User: The target is an AA1-like domain-containing protein from Sordariales, or possibly one domain of it: MHFTTFLLSSLVGICAAASSSTCTPDSYKNITSFILREYEIETIGSDSRLRGTLSVENPGTGDIYKLDRIGISVGGGVWSVCVAGRDAPLPSELVRCQYLIERRSKRIGFRFQWYCDSLLFDATVIGDLPTEICVAKTPATADGVTQTCSLPAEQKEVLLSVENIYWEEVGQTE
The starting design is an 82-residue minibinder: MDKKYLIAMYLFLLQLEDLTDDQKQKVIGPITEVYDEFIDEYVAGKMNVDVALEYFNEMADIFKENIGVEADLTKVLETLKQ

Co-folded model of the target and the binder:
């Protein structure tokens, strides 16, 4: 009478493979852009701390990579490992996530590497940031934010051009 | 590809959120380099618990040597033991 336990085990396996329905090189050959959204940089306190948040949509999988507390404490120029948002952990199939933010030259880049069934995809995407709109917070917020910079409403989505994308067949995964 | 290695890496990297910006700036470069090597070994199918521990110990050493912080490997070790 507990067919449900077997189904739950099967559903866990099925759920782990659910995104695989789009996992072919043909499904990715027409992908020219990823989509950056929700870009926001906060300046915190007199310590001049910067806290960035943003999300990136992978149109091949439909996944949205929500990044929180991106280390933008310097003027950019260093590839950095992504840290997921606390409310939305990165998909476990995403095995590599790095970003590069250069606010002075208005360039932003990501490197993503992810499994989709027996294929390992690797994409580097680059975009141009619009000129940010910054609003001072006077007085500072309860969290100590003294300035917030975001993208103009008409430019709130940034296309991240695929500079390269490739895939390879890998052995059986788990 | 045992996903526990990626889960352990995620748990380690969450500790970066506890650092000040100055601390993070001092470790993020070396940490990212170790991360790249870890992922290369993982996707090459060369990862096992002993290899993974060498990488996590190296990242813990980076914390200690560059910013004087003892990284907490408790959840990493628990994850690797599944």
């Amino acid at each position: 009478m507990h067919f449900t336990t077997f189904l739950l085990s099967s559903l866990v396996g099925i759920c782990a493979a659910a995104s695989s329905s789009t996992c072919t090189p043909d499904s990715y050959k027409n992908i020219t852009s990823f989509i950056l959204r929700e870009y926001e940089i906060e300046t915190i306190g007199s310590d001049s701390r910067l806290r960035g948040t943003l999300s990136v949509e992978n149109p091949g999988t439909g996944d949205i990579y929500k990044l929180d507390r991106i280390g933008i404490s310097v003027g950019g120029g260093v590839w950095s490992v992504c840290v997921a948002g606390r409310d939305a952990p990165l998909p476990s199939e995403l095995v590599r996530c790095q970003y590069l933010i250069e606010r002075r030259s208005k360039r932003i880049g990501f490197r993503f590497q992810w499994y989709c069934d027996s294929l390992l995809f690797d994409a580097t995407v680059i975009g141009d940031l619009p000129t940010e709109i910054c609003v001072a917070k006077t007085p500072a917020t309860a969290d100590g934010v003294t300035q917030t910079c975001s993208l103009p409403a008409e430019q709130k989505e940034v296309l991240l051009s695929v500079e390269n994308i490739y895939w390879e067949e890998v052995g059986q995964t788990e | 590809m045992d996903k526990k290695y990626l889960i352990a890496m995620y748990l380690f990297l969450l500790q970066l959120e506890d650092l000040t910006d100055d601390q993070k700036q001092k470790v993020i470069g070396p940490i990212t380099e170790v991360y790249d090597e870890f992922i290369d070994e993982y996707v090459a199918g060369k990862m096992n618990v002993d290899v993974a521990l060498e990488y996590f110990n190296e990242m813990a050493d980076i914390f200690k040597e560059n910013i004087g912080v003892e990284a907490d490997l408790t959840k990493v070790l628990e994850t690797l033991k599944q």
Where do they meet?

Model: The binder's first two helices lie against the target's strands and loops. Binder Tyr35, Ile39 and Val43 cover the area around target Val95 and Arg96, while binder Asp36 and Asp40 form salt bridges with that arginine. Other contacts reach target Arg69 and the stretch from Ser80 to Ala84. Every structure and outcome here is computed, and no binding has been measured.

User: What happens with p.Tyr10Arg + p.Tyr42Lys in the binder?

Model: This is a predicted gain, and it becomes the running best. Tyr10 rested on target Ala84, whereas Arg10 lies against target Leu90 and hydrogen-bonds to the backbone of Leu90, Pro91 and Leu94. Arginine's several donors suit exposed carbonyls. Lys42 only grazes target Val95, which Tyr42 packed against. Arg10 looks the likelier contributor, though this variant cannot separate them.

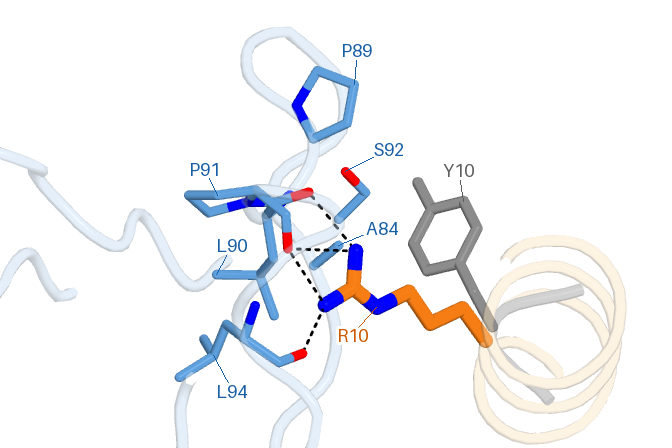
The p.Tyr10Arg swap near target Ala84, Leu90, Pro91 and Leu94, with the old side chain gray, the new one orange and target residues blue. Each close-up shows one of several predicted models, with close polar atoms joined by dashes; the description keeps to bonds found in a majority of the models.

User: And p.Arg10Gly + p.Lys24Asp?

Model: The prediction is essentially unchanged, so the running best stays. Gly10 gives up the arginine's contacts. Meanwhile, binder position 24 goes from brushing target Gly71 to forming a salt bridge with target Arg69. One effect may offset the other.

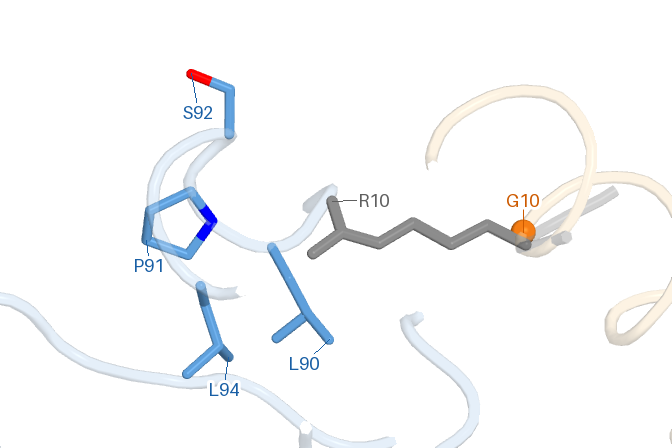
The p.Arg10Gly swap beside target Leu90, Pro91 and Leu94.

User: What about p.Arg10Glu + p.Asp40Asn?

Model: That brings a large predicted loss. Glu10 cannot donate hydrogen bonds to carbonyls and scarcely reaches target Leu90. Asn40 reduces the salt bridge with target Arg96 to a neutral hydrogen bond. Either could be costly.

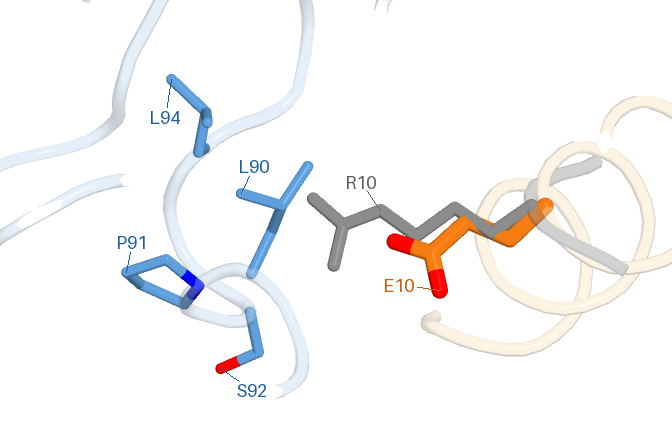
The p.Arg10Glu swap with target Leu90, Pro91 and Leu94.

User: How does p.Glu17Leu fare?

Model: It gives a predicted gain and is carried forward. Glu17 lay against target Arg69 and Val83 without forming a salt bridge. Leu17 keeps the Val83 contact, and binder Leu14 now meets target Arg86. A hydrocarbon side chain probably suits the valine better than a carboxylate that is costly to remove from water.

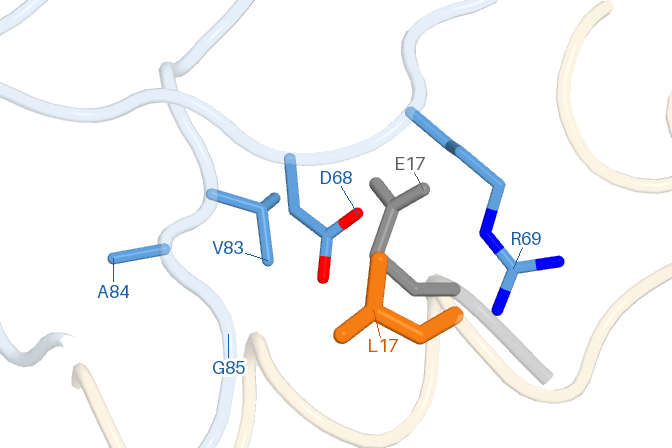
The p.Glu17Leu swap near target Arg69 and Val83, with the old binder laid onto the new pose.

User: What does p.Arg10Ile + p.Gly29Leu do?

Model: The result is a large predicted loss, with no reliable placement of the binder. Isoleucine cannot make Arg10's hydrogen bonds to the target loop, and leucine adds bulk where Gly29 had no stable target contact. The responsibility cannot be divided.

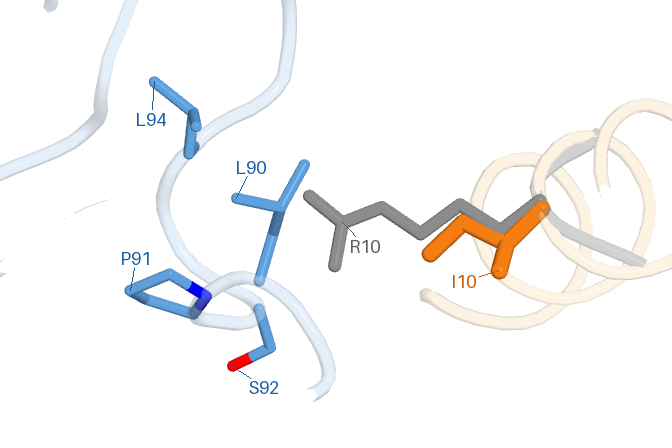
The p.Arg10Ile swap near target Leu90, Pro91 and Leu94, with the variant laid onto the earlier pose.

User: And p.Leu13Glu + p.Ile39Asp + p.Val43His?

Model: A large loss is predicted, and the docking becomes uncertain. Binder Leu13 packed against target Val81, Ile39 against Val95 and Arg96, and Val43 against Leu120. All three become charged or polar, which plausibly spoils the hydrophobic face.

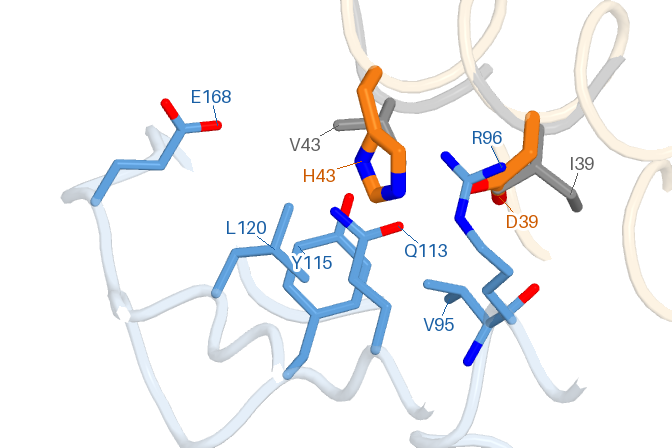
The p.Ile39Asp and p.Val43His swaps near target Val95, Arg96 and Leu120, with the variant laid onto the earlier pose.

User: What if position 42 reverts, with p.Lys42Tyr?

Model: The prediction holds level, and Lys42 stays. The lysine only skims target Val95 and Tyr115, and the tyrosine only skims Val95. This suggests that Arg10 supplied the gain when the two arrived together.

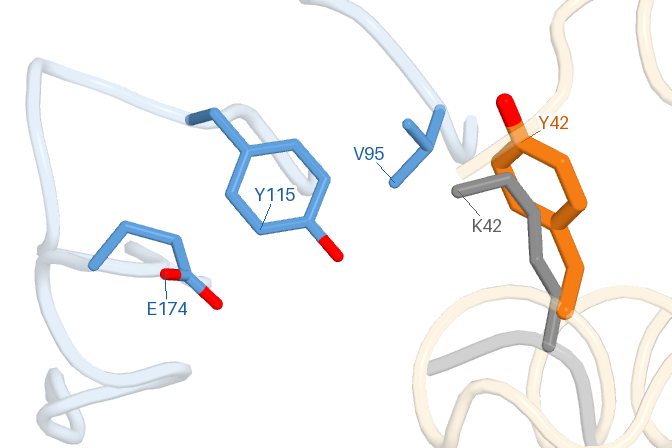
The p.Lys42Tyr swap near target Val95, Tyr115 and Glu174.

User: How about p.Asp2Lys + p.Arg10Asn + p.Thr32Asp?

Model: Together they cause a large predicted loss. Lys2 touches target Glu174, removing a pairing of like charges, but the short Asn10 has no lasting hold on the target. Asp32 retains threonine's hydrogen bond to the backbone of target Val81 and adds one to Gln98. Losing Arg10 or partly burying a charge at 32 may outweigh the new contacts.

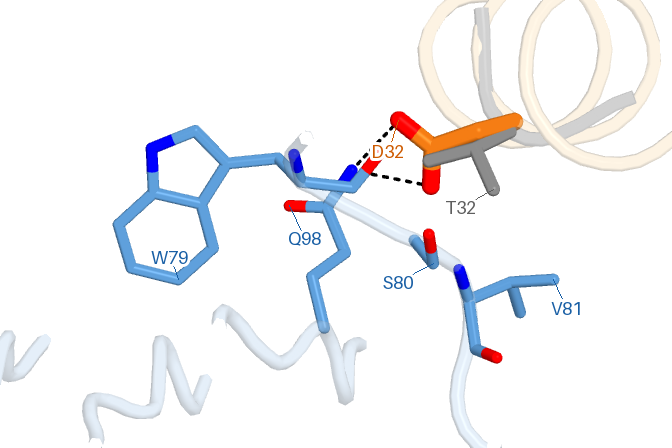
The p.Thr32Asp swap among target Trp79, Ser80, Val81 and Gln98.

User: What comes of p.Leu14Gln?

Model: No appreciable change is predicted, so Leu14 remains. Both side chains lie against target Arg86, and Gln14 adds a hydrogen bond involving backbone. That bond may merely replace one with water.

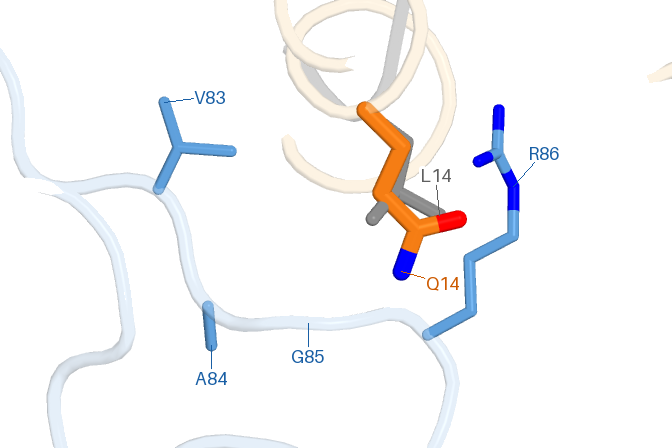
The p.Leu14Gln swap beside target Val83, Ala84, Gly85 and Arg86.

User: And p.Arg10Leu + p.Leu17Thr?

Model: This pair shows a large predicted loss and yields no dependable pose. Leu10 has no side-chain donors for the target backbone, while threonine offers target Val83 less hydrophobic surface than Leu17 did. Both could contribute.

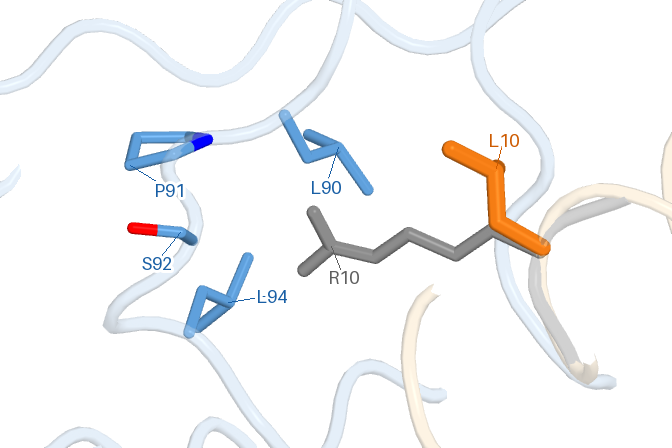
The p.Arg10Leu swap near target Leu90, Pro91 and Leu94, with the variant laid onto the earlier pose.

User: What about p.Arg10Tyr + p.Glu54Lys?

Model: The predicted loss is large, and the binder's position is unresolved. Tyrosine cannot reproduce arginine's network with the target loop. However, the starting design docked with Tyr10, so the charge reversal in the binder's third helix may also matter, although Glu54 had no consistent target contact.

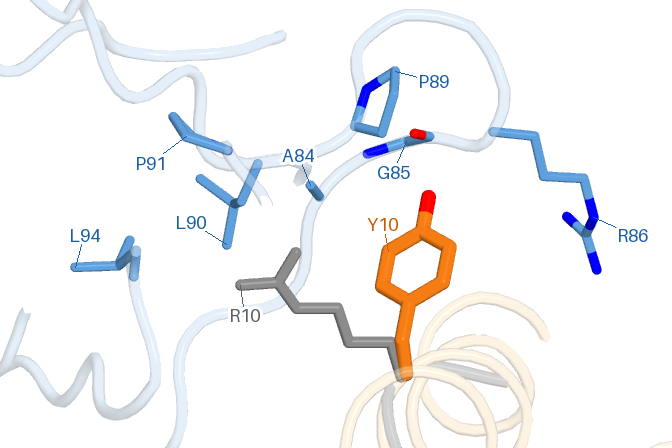
The p.Arg10Tyr swap near target Ala84, Leu90, Pro91 and Leu94, with the variant laid onto the earlier pose.

User: How does p.Lys3Leu + p.Lys24Tyr + p.Ile39Phe turn out?

Model: It comes out as a large predicted loss, with a shifted pose. Binder position 3 moves from the edge of target Ser92 onto Tyr115. Tyr24 lies on target Val83, giving up lysine's hydrogen bond to the Arg69 backbone. Phe39 still meets target Val95 and Arg96, but binder Ile28 leaves target Ser80. The bulkier ring at 39 might displace the helix, though no swap is isolated.

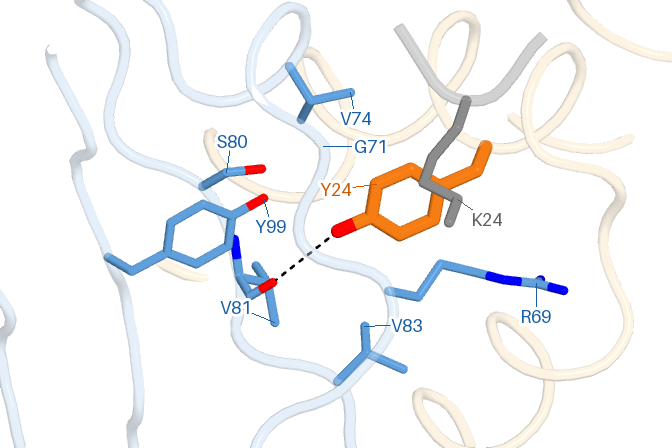
The p.Lys24Tyr swap with target Arg69, Val83 and Tyr99.

User: And p.Thr20Ser + p.Lys24Tyr + p.Glu70Lys?

Model: Here there is a predicted gain, and all three join the running best. Tyr24 keeps the hydrogen bond to target Arg69's backbone, packs against that residue and hydrogen-bonds to target Tyr99. Ser20 gains a backbone hydrogen bond with Arg69, where Thr20 had no steady contact. Binder Leu19 also bonds to Arg69, and Asp21 forms a salt bridge with it. Position 70 stays clear of the target. The network around Arg69 probably explains the gain, and Tyr24 alone seems unlikely to explain the previous loss.

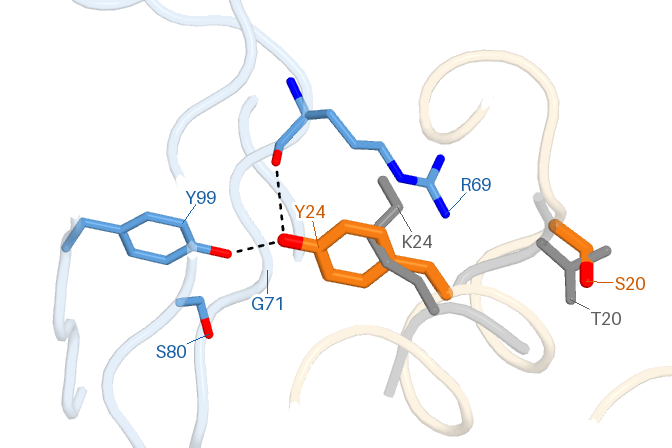
The p.Lys24Tyr and p.Thr20Ser swaps near target Arg69, Gly71, Ser80 and Tyr99.

User: What follows from p.Leu19Asn + p.Thr32His?

Model: A large predicted loss follows. Asn19 drops the backbone hydrogen bond with target Arg69. His32 touches more of the target, including Trp79 and Gln98, but loses threonine's bond to the Val81 backbone. Binder Leu14, Leu16 and Leu17 also lose contacts, suggesting that the first helix sits less snugly.

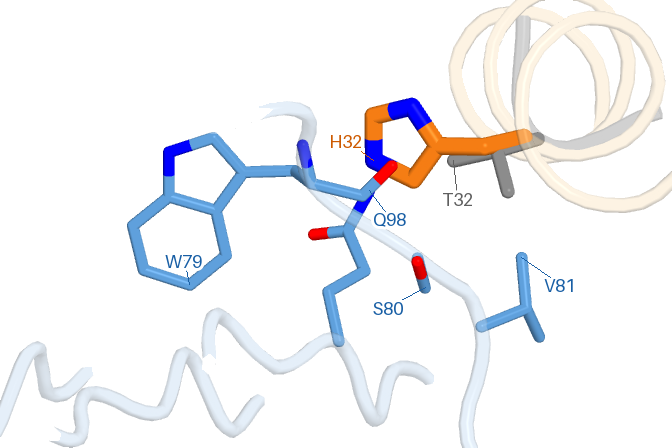
The p.Thr32His swap among target Trp79, Ser80, Val81 and Gln98.

User: What about p.Asp2Glu + p.Asp36Ser?

Model: The predicted outcome is about even, and neither swap is kept. Glu2 no longer sits near the like charge of target Glu174. Ser36 trades a salt bridge with target Arg96 and a hydrogen bond to Gln98 for a hydrogen bond to Arg96. Binder Asp40 may provide enough charge pairing, or the swaps may cancel.

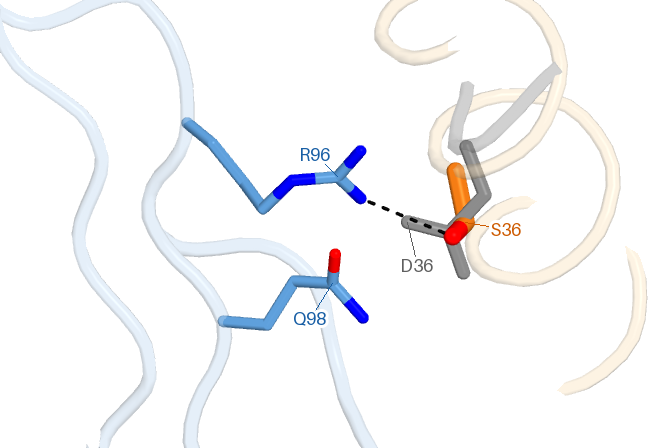
The p.Asp36Ser swap beside target Arg96 and Gln98.

User: And p.Leu14Trp + p.Leu19Gln + p.Thr32Glu?

Model: These produce a large predicted loss, leaving no trustworthy pose. Trp14 adds bulk where leucine met target Arg86, Gln19 alters the binder loop that bonded to target Arg69, and Glu32 puts a long, charged side chain where threonine fitted against target Ser80 and Val81. Any of them could be disruptive.

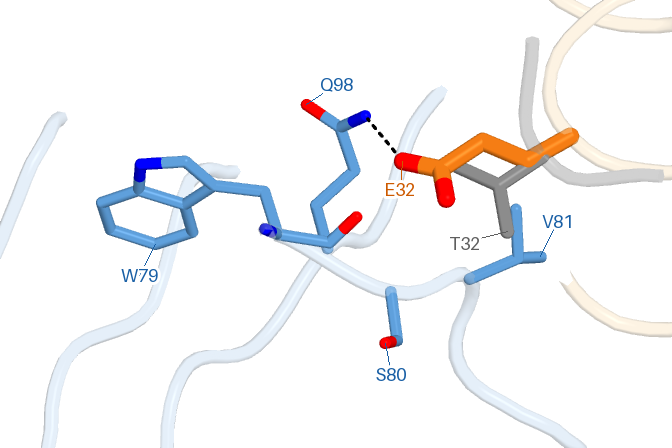
The p.Thr32Glu swap near target Trp79, Ser80, Val81 and Gln98, with the variant laid onto the earlier pose.

User: How does p.Leu6Ile do?

Model: It is predicted to be neutral, so Leu6 stays. Both isomers pack against target Val95, which seems to accept either shape.

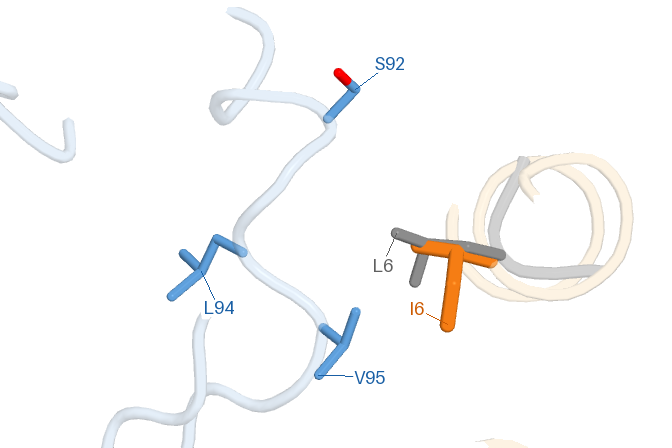
The p.Leu6Ile swap near target Ser92, Leu94 and Val95.

User: Which design is best overall?

Model: The one carrying p.Tyr10Arg + p.Glu17Leu + p.Thr20Ser + p.Lys24Tyr + p.Tyr42Lys + p.Glu70Lys, which shows a large predicted gain over the start and a confidently modelled interface.
Its sequence is: MDKKYLIAMRLFLLQLLDLSDDQYQKVIGPITEVYDEFIDEKVAGKMNVDVALEYFNEMADIFKENIGVKADLTKVLETLKQ

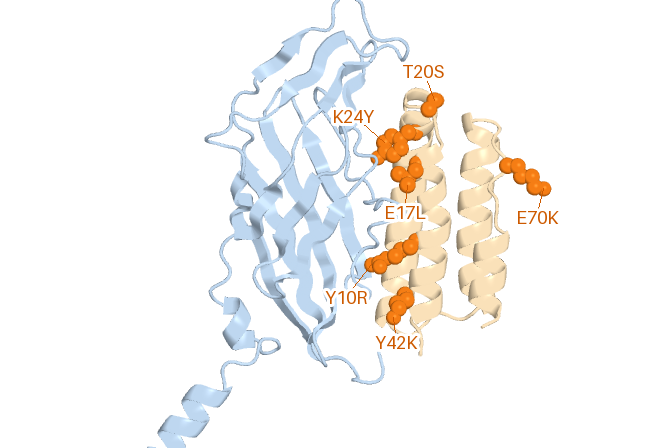
The final complex, with the target pale blue, the binder pale orange and side chains that differ from the start as orange spheres.

User: So what does this target want from a binder?

Model: The predictions favor a hydrophobic face with well-placed polar partners around it. Binder Leu6, Leu13, Leu17, Tyr35, Ile39 and Val43 cover target Val81, Val83, Val95 and Leu120, and leucine does better than glutamate at 17. Arginine at binder position 10 suits the target backbone from Leu90 to Leu94. Every variant replacing it suffers a large predicted loss except the one with Gly10 and Asp24, though all carry other swaps.

The target's arginines are met by binder acids: Asp36 and Asp40 at Arg96, Asp18 at Arg86, and Asp21 at Arg49 and Arg69. Binder Leu19, Ser20 and Tyr24 complete the network around Arg69, and the small Thr32 bonds to the target's Val81 backbone. Binder positions 6, 14 and 42 tolerate the single swaps tried, and Ser36 is accepted alongside Glu2.

On the evidence of combined swaps, the predictions argue against charge in the hydrophobic face, extra bulk at 39, larger or acidic residues at 32, and replacing Leu19 with a polar residue.